# Fitting a minibinder to a helix and loop of a Dabb family protein

A leucine, set in a loop just after two glycines, was the most distinctive residue of this site on a Dabb family protein from Hyphomicrobiales. Beside it ran an alanine-rich helix. Every structure and every effect on binding described here was computed, and none was measured.

Target sequence: MIRHCVWVKFRSDVGSDERASIYADLAALKDRVPGLERASFGANVSPEGLGQGFADGFTMDFADAGARDAYLVHSDHQAAGARLVAAAEGGLAGILVFDIEV

Starting binder, 85 residues: SEEEEKIRKEILRLLKEAIEAGRAGDKEKFKEDLEKLVNYINKKQMEAIDAGKKDYAIFLGILLMAVIGAQDPEILQQEYDELAQ

Backbone model:
């Protein structure tokens, strides 16, 4: 199983409604990508102060690397990803991605 | 616009460099050229957002998502062919 972790520094002018709308676009992929088993979205609630400015994000659990790869090239993911990058502070500079095997 | 045409030509040039490196089997140069392409598109997308050019920023964002993390130069060739039309 692959856990795809995405952390975001949203621009200050991106309100909670727009953030939720972007997350809804990403969440809809659970019904469109076979093997996307779980998606979880939220704010960074860690008390340790080690977030390095990444205050929001999400995780997705994929059955295998094939399901993760199918997600990455899916046209609805590319559209939602374009929205996410446009909403991030500095674009790609405001996005941190980890994939781990779980 | 004239600025958008200039950006299009530069993206095509950067795509061609990465494609040539990938086809030559030069994995280090392919990665470097792909990073230059990705960074250029990201920069132009941010400039488009700042200028209020929302539709163009979306176009650049979709192109960015299509090329980011590419491991096969033929994926880049597909994007090159579409953009060159």
């Amino acid at each position: 199983m692959i856990r795809h972790c995405v952390w975001v520094k949203f621009r200050s002018d991106v309100g909670s409604d727009e953030r939720a709308s972007i997350y809804a676009d990403l969440a809809a992929l659970k019904d469109r990508v076979p093997g996307l088993e779980r998606a979880s979205f939220g704010a960074n609630v860690s008390p340790e102060g080690l977030g390095q400015g990444f205050a929001d994000g999400f995780t997705m659990d994929f059955a295998d690397a094939g399901a993760r790869d199918a997600y990455l090239v899916h046209s609805d993911h590319q559209a939602a990803g374009a929205r996410l990058v446009a909403a991030a502070e500095g674009g790609l500079a405001g996005i941190l991605v980890f994939d781990i095997e779980v | 616009s004239e600025e958008e045409e200039k950006i299009r030509k530069e993206i095509l040039r950067l795509l061609k460099e990465a494609i040539e490196a990938g086809r030559a089997g030069d994995k280090e140069k392919f990665k470097e050229d792909l990073e230059k392409l990705v960074n250029y598109i990201n920069k132009k997308q941010m400039e488009a957002i700042d200028a209020g050019k929302k539709d163009y920023a979306i176009f650049l964002g979709i192109l960015l998502m299509a090329v980011i993390g590419a491991q096969d130069p033929e994926i880049l060739q597909q994007e090159y062919d579409e953009l060159a039309q």

The binder met the site with its second and third helices. Its Asn42, Met46, Leu64 and Ile68 faced the target loop from Gly90 to Leu92, while its Ile49 and Met65 lay against the target helix. Each trial was made from the working design, the best so far, and compared with it.

## Contacts across the loop and helix

The first trial was p.Asn42Val/p.Met65Lys. Binder Asn42 had hydrogen-bonded to the backbone of target Gly90 and Leu92, and binder Met65 had rested on target Gln78, Gly81 and Ala82. The pair was predicted to be very harmful, and no reliable binding arrangement emerged. Valine's side chain cannot form hydrogen bonds and lysine's charge is costly to bury, so either could have been responsible.

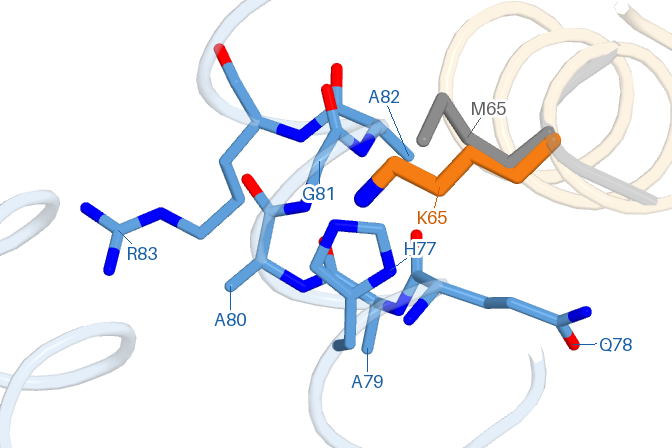
The p.Met65Lys mutation overlaid on the earlier pose, with the old side chain gray, the new one orange and target residues His77 to Arg83 blue. The close-ups each come from a single predicted structure, whose polar contacts are dashed; a bond that most other predictions lack is treated as absent in the text.

In p.Ile49Phe/p.Leu64Tyr/p.Met65Gln, the original residues had touched target Ala86, Leu92 and the patch around Gly81, respectively. The result was a large predicted loss. The binder could not be placed with confidence, perhaps because the rings crowded the interface or glutamine was too polar.

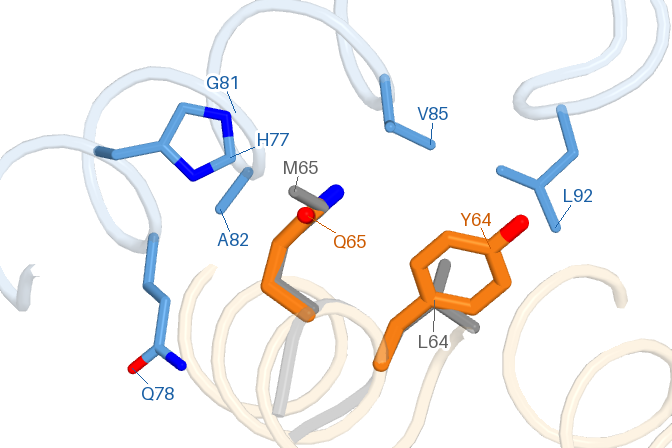
An overlay of p.Leu64Tyr/p.Met65Gln on the earlier pose, near target Gln78, Gly81, Val85 and Leu92.

Next came p.Ile58Leu, at a third-helix position with no consistent target contact. It was predicted to be harmless but brought no clear gain, and was not kept. Leucine only grazed target Ala82, which suggested that this exchange of isomers altered little packing.

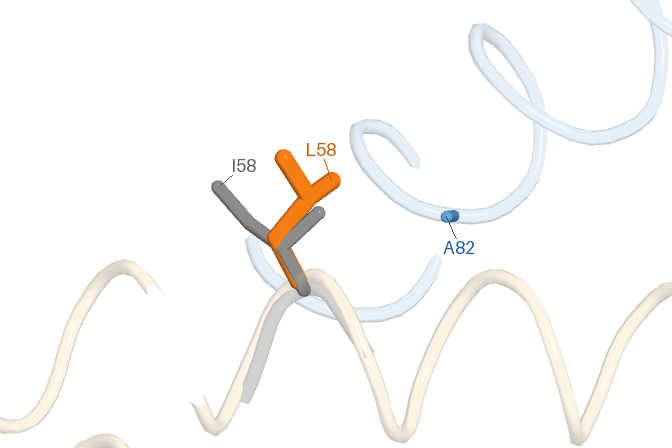
The p.Ile58Leu mutation beside target Ala82.

The p.Ile49Arg/p.Ala66Gly trial replaced the isoleucine lying on target Ala86 and an alanine that brushed target Gln78. It was predicted to diminish binding, and the new contacts were uncertain. Arginine may have been unwelcome near target Arg11, while glycine may have loosened the binder's third helix.

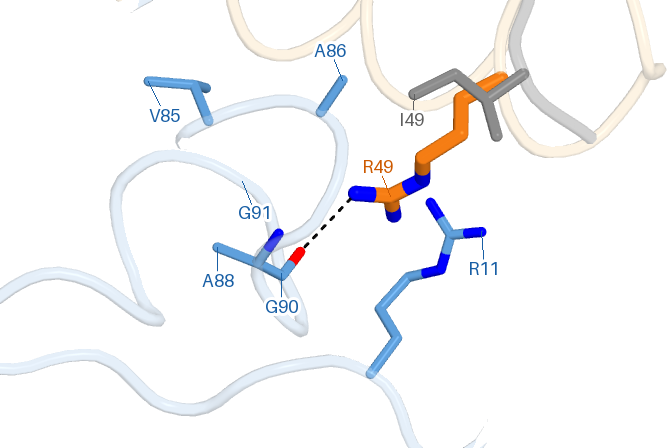
The p.Ile49Arg mutation with target Arg11, Val85, Ala86 and Gly90.

With p.Asn42Trp/p.Met65Asn, the mutations fell on the binder's hydrogen-bonding link to the target loop and its methionine over target Gly81. The modelled interface deteriorated sharply, leaving no dependable pose. Tryptophan probably could not reproduce asparagine's bonding geometry, and asparagine at position 65 offered less reach and less nonpolar surface than methionine.

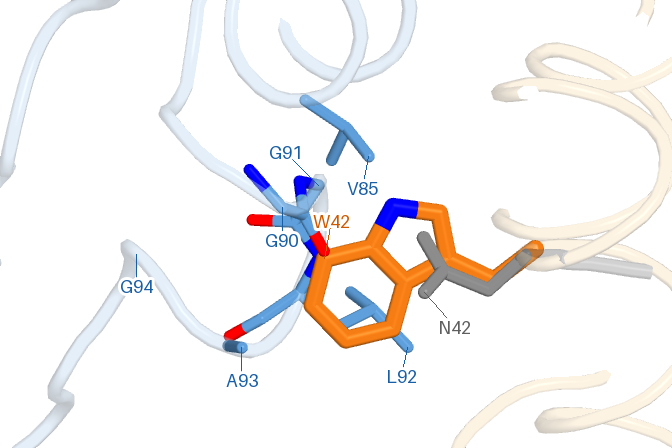
The p.Asn42Trp mutation superimposed on the earlier pose, beside target Val85 and Gly90 to Gly94.

The following trial combined p.Ile49Glu/p.Gly61Ala/p.Ala66Tyr. Binder Ile49 had leaned on target Ala86, while binder Gly61 and Ala66 had skimmed target Ala82 and Gln78, respectively. A large predicted loss followed, with the binder's placement unresolved. Added bulk might have held the helices apart, though the new charge was another possible cause.

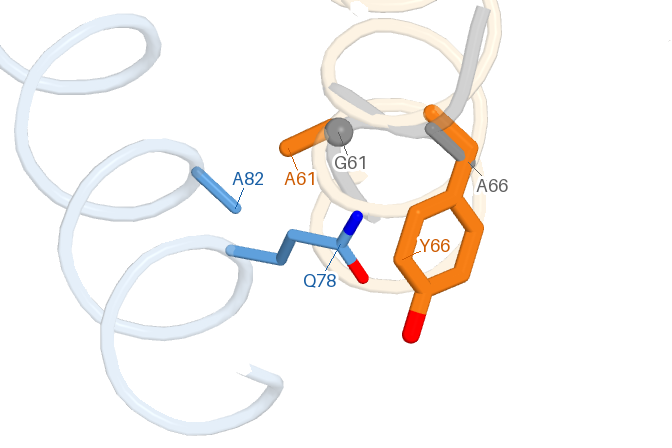
An overlay of p.Gly61Ala/p.Ala66Tyr on the earlier pose, facing target Gln78 and Ala82.

In p.Asn42Trp/p.Gln45Leu/p.Met65Ser, the loop-bonding asparagine and helix-covering methionine changed along with a glutamine that lightly touched target Ala82, Val85 and Ala86. This set was predicted to diminish binding greatly. No trustworthy complex was obtained, and the effect of leucine could not be separated from those of its companions.

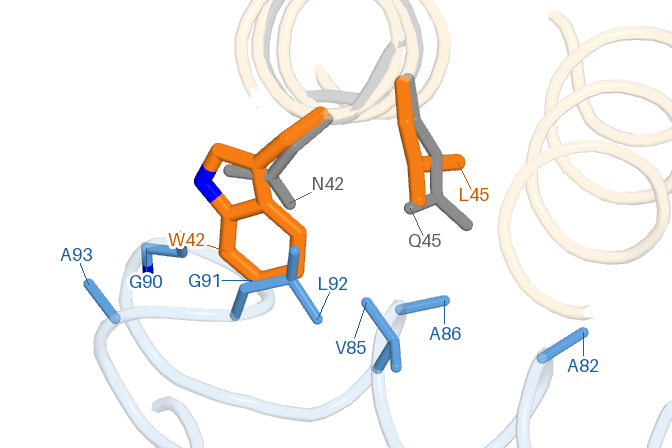
The p.Asn42Trp/p.Gln45Leu mutations laid over the earlier pose, with target Val85, Ala86, Gly90 and Leu92.

Before p.Met46Asn/p.Leu64Val/p.Met65Tyr, binder Met46 had covered target Gly90 and Gly91, binder Leu64 had met target Leu92, and binder Met65 had lain on the target helix. The combination was predicted to be harmful. Its pose was uncertain, but shorter side chains at 46 and 64 plausibly left the loop less well covered.

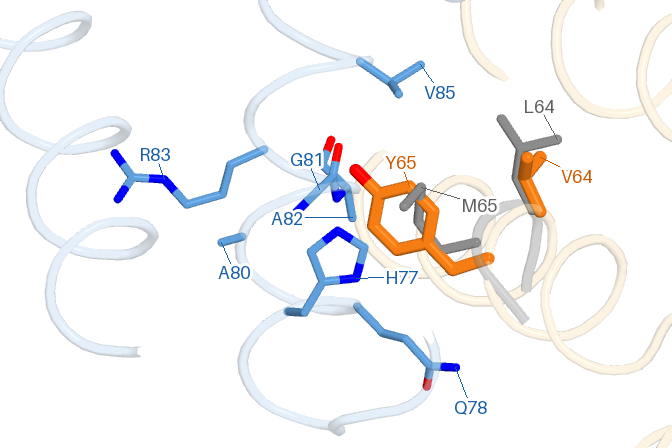
An overlay of p.Leu64Val/p.Met65Tyr on the earlier pose, near target Gln78, Gly81, Ala82 and Val85.

The p.Asn42Tyr/p.Met65Thr trial again changed the residues bonded to the target loop and resting around target Gly81. The modelled interface deteriorated, and no convincing placement was found. A bulky ring in place of a compact amide, or a short branch in place of a long chain, could each have contributed. The starting sequence remained the working design.

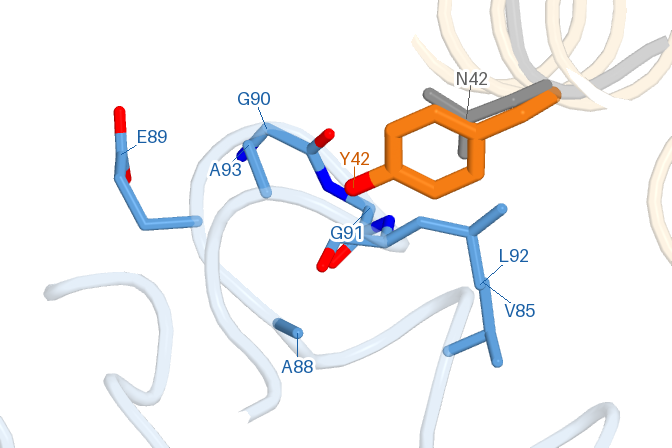
The p.Asn42Tyr mutation superimposed on the earlier pose, beside target Val85 and Ala88 to Ala93.

## Along the face of the target helix

The single mutation p.Gln45Met changed the second-helix glutamine that had only brushed target Ala82, Val85 and Ala86. It was predicted to boost binding greatly and entered the working design. Binder Met45 settled against target Val85 and Ala86, and elsewhere binder Ile58 gained contact with target Arg83. Methionine resembles glutamine in length but lacks its polar amide, so it probably covered these nonpolar side chains without the cost of drawing an amide out of water.

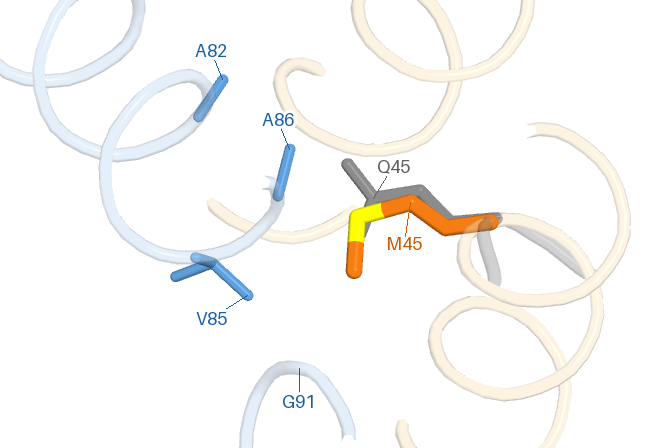
The p.Gln45Met mutation with target Ala82, Val85, Ala86 and Gly91.

Then p.Gly61Ile/p.Leu64Met/p.Met65Gln altered the glycine grazing target Ala82, the leucine on target Leu92 and the methionine over target Gly81. The predicted loss was large, and the binder had no well-defined position. Glycine often lets helices approach closely, so isoleucine may have acted as a wedge, although the polar substitution at 65 could also have explained the result.

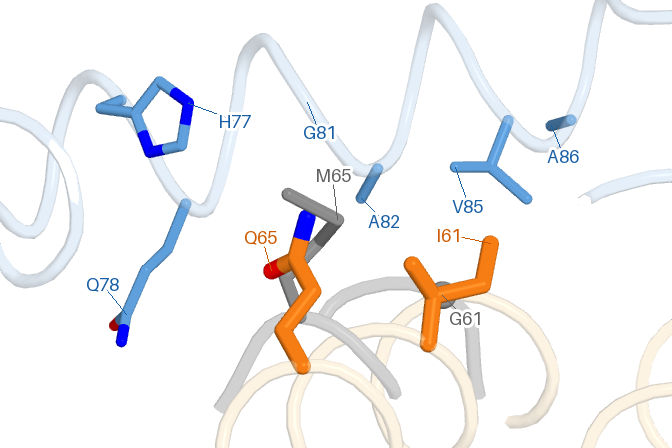
The p.Gly61Ile/p.Met65Gln mutations facing target Gln78, Gly81, Ala82 and Val85.

On its own, p.Met65Thr replaced the side chain spanning target Gln78, Gly81 and Ala82. It was predicted to be very harmful. Threonine retained only the contact with Gly81. A glycine leaves a shallow hollow on a helix, and flexible methionine seemed able to fill it and reach its rim, as short threonine could not. This suggested that losing Met65 had contributed to earlier predicted losses.

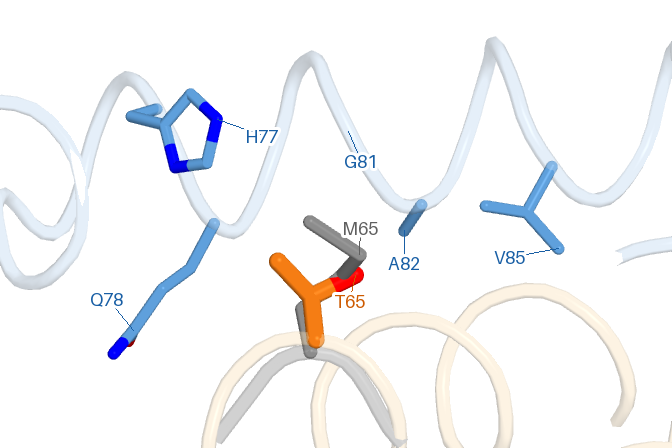
The p.Met65Thr mutation with target His77, Gln78, Gly81, Ala82 and Val85.

The next trial was p.Glu17Ala/p.Ile58Leu/p.Ile62Glu. Binder Glu17, in the first helix, had made no lasting target contact, Ile58 had rested on target Arg83, and Ile62 had skimmed target Gln78, Ala79 and Ala82. The modelled interface improved, and all three mutations were carried forward. Binder Ala17 stayed clear of the target, Leu58 kept the contact with target Arg83, and Glu62 lay against target Ala79 and Ala82. Glutamate's methylene groups may have fitted those alanines while its charge stayed in water, but no mutation could be credited alone.

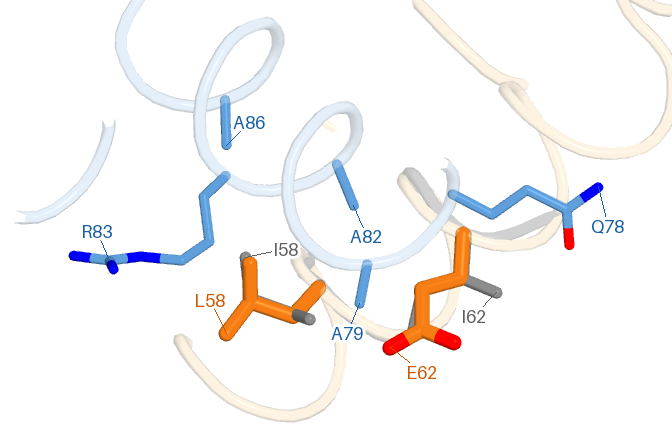
The p.Ile58Leu/p.Ile62Glu mutations near target Gln78, Ala79, Ala82 and Arg83.

## The end of the helix and the adjoining loop

In p.Met46Thr/p.Gly61Leu/p.Met65Ser, the outgoing methionines had covered the target's loop glycines and its Gly81 patch, and the binder glycine had just reached target Ala82. Binding was predicted to diminish steeply, with no credible pose remaining. Shortening both methionines probably removed nonpolar surface, and leucine may have lacked room between the helices.

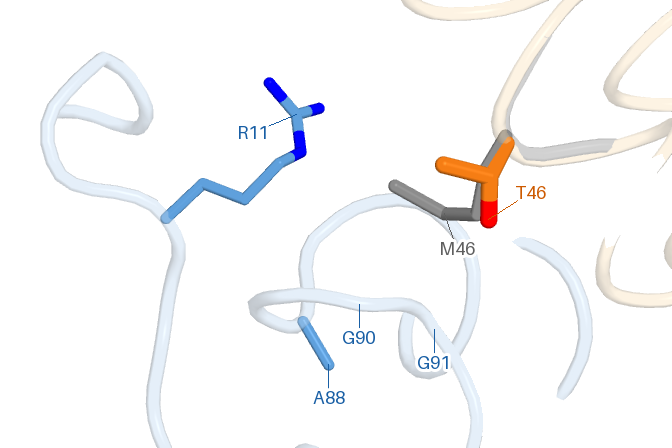
The p.Met46Thr mutation laid over the earlier pose, with target Arg11, Ala88, Gly90 and Gly91.

The p.Asn39Asp/p.Ile49Val trial changed two second-helix residues, an asparagine without stable target contact and the isoleucine on target Ala86. The pair was predicted to be helpful and joined the working design. Binder Asp39 likewise made no stable contact, and Val49 still met target Ala86. The contacts therefore did not explain the gain.

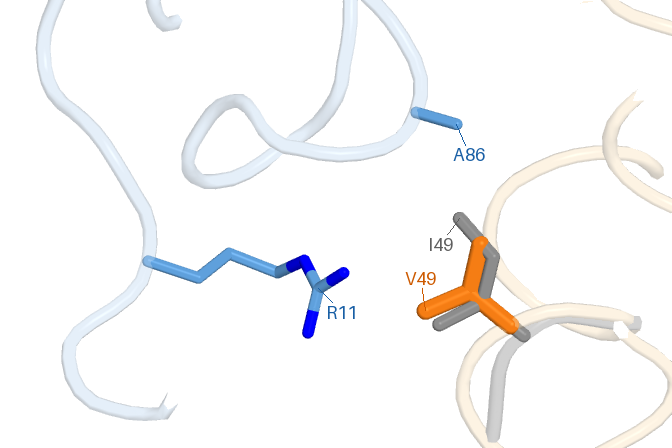
The p.Ile49Val mutation beside target Arg11 and Ala86.

With p.Val49Pro/p.Glu62Gln/p.Leu64Pro, the binder exchanged its valine on target Ala86, its glutamate on target Ala79 and Ala82, and its leucine on target Leu92. The modelled interface deteriorated severely, and the new contacts could not be established. Proline lacks the backbone hydrogen that helical bonding requires, so distortion of both contacting helices was a likely cause.

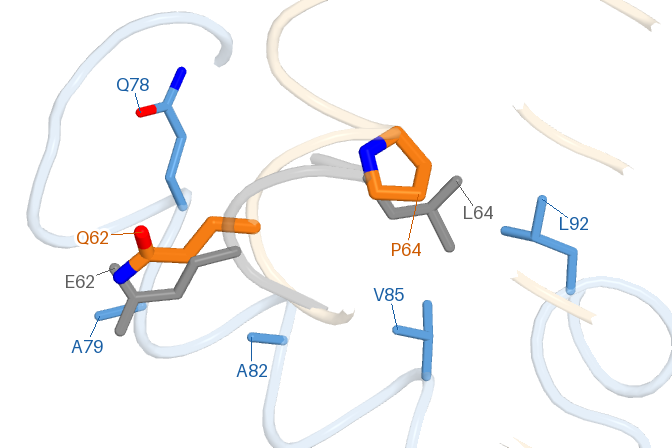
An overlay of p.Glu62Gln/p.Leu64Pro on the earlier pose, near target Ala79, Ala82 and Leu92.

The p.Asn42Ile trial changed only the asparagine that touched target Leu92 and hydrogen-bonded to the backbone of target Gly90 and Leu92. It gave a large predicted loss and was discarded. Isoleucine still touched Leu92, but the hydrogen bonds were gone, and binder Glu62 lost its packing against target Ala82. Nonpolar contact apparently could not replace an amide that satisfied the loop's backbone and perhaps helped to orient the binder.

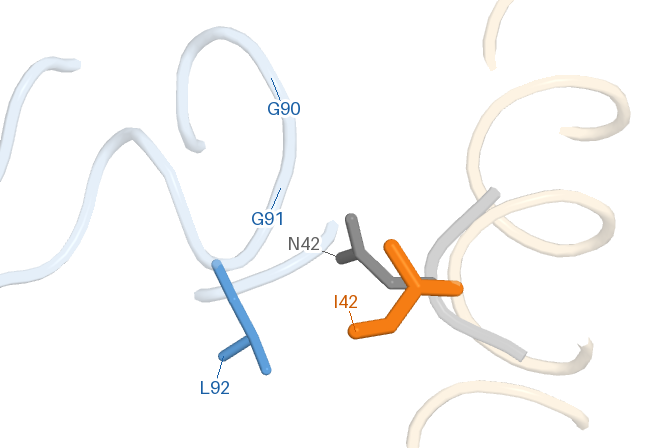
The p.Asn42Ile mutation with target Gly90, Gly91 and Leu92.

## The interface as a whole

The best design overall carried p.Glu17Ala/p.Asn39Asp/p.Gln45Met/p.Ile49Val/p.Ile58Leu/p.Ile62Glu. It showed a large predicted gain over the start, with a confidently modelled interface.

Final binder sequence: SEEEEKIRKEILRLLKAAIEAGRAGDKEKFKEDLEKLVDYINKKMMEAVDAGKKDYALFLGELLMAVIGAQDPEILQQEYDELAQ

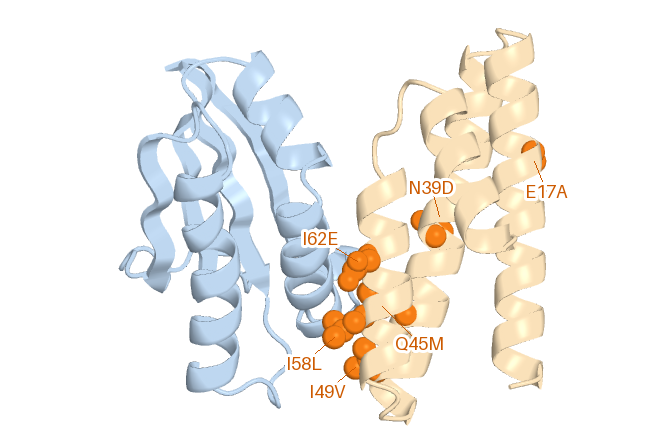
The whole final complex, with the target pale blue, the binder pale orange and side chains that differ from the start as orange spheres.

At the target loop, the predictions favored an asparagine at binder position 42, bonded to the backbone of target Gly90 and Leu92. Nonpolar binder residues surrounded it, with Met46 over the glycines and Leu64 and Ile68 against target Leu92, although these three were never tested individually.

Along the target helix, they favored long, flexible, nonpolar side chains: binder Met45 on target Val85 and Ala86, and binder Met65 on target Gln78 and Gly81. Binder Val49, Leu58 and Glu62 completed that face, each having brought a predicted gain only in combination.

The predictions argued most directly against removing the amide at binder position 42, shortening position 65 or leaving a polar glutamine at 45. Combined mutations also cautioned, less conclusively, against enlarging binder Gly61, placing charge or a ring at 49, and putting proline into either contacting helix.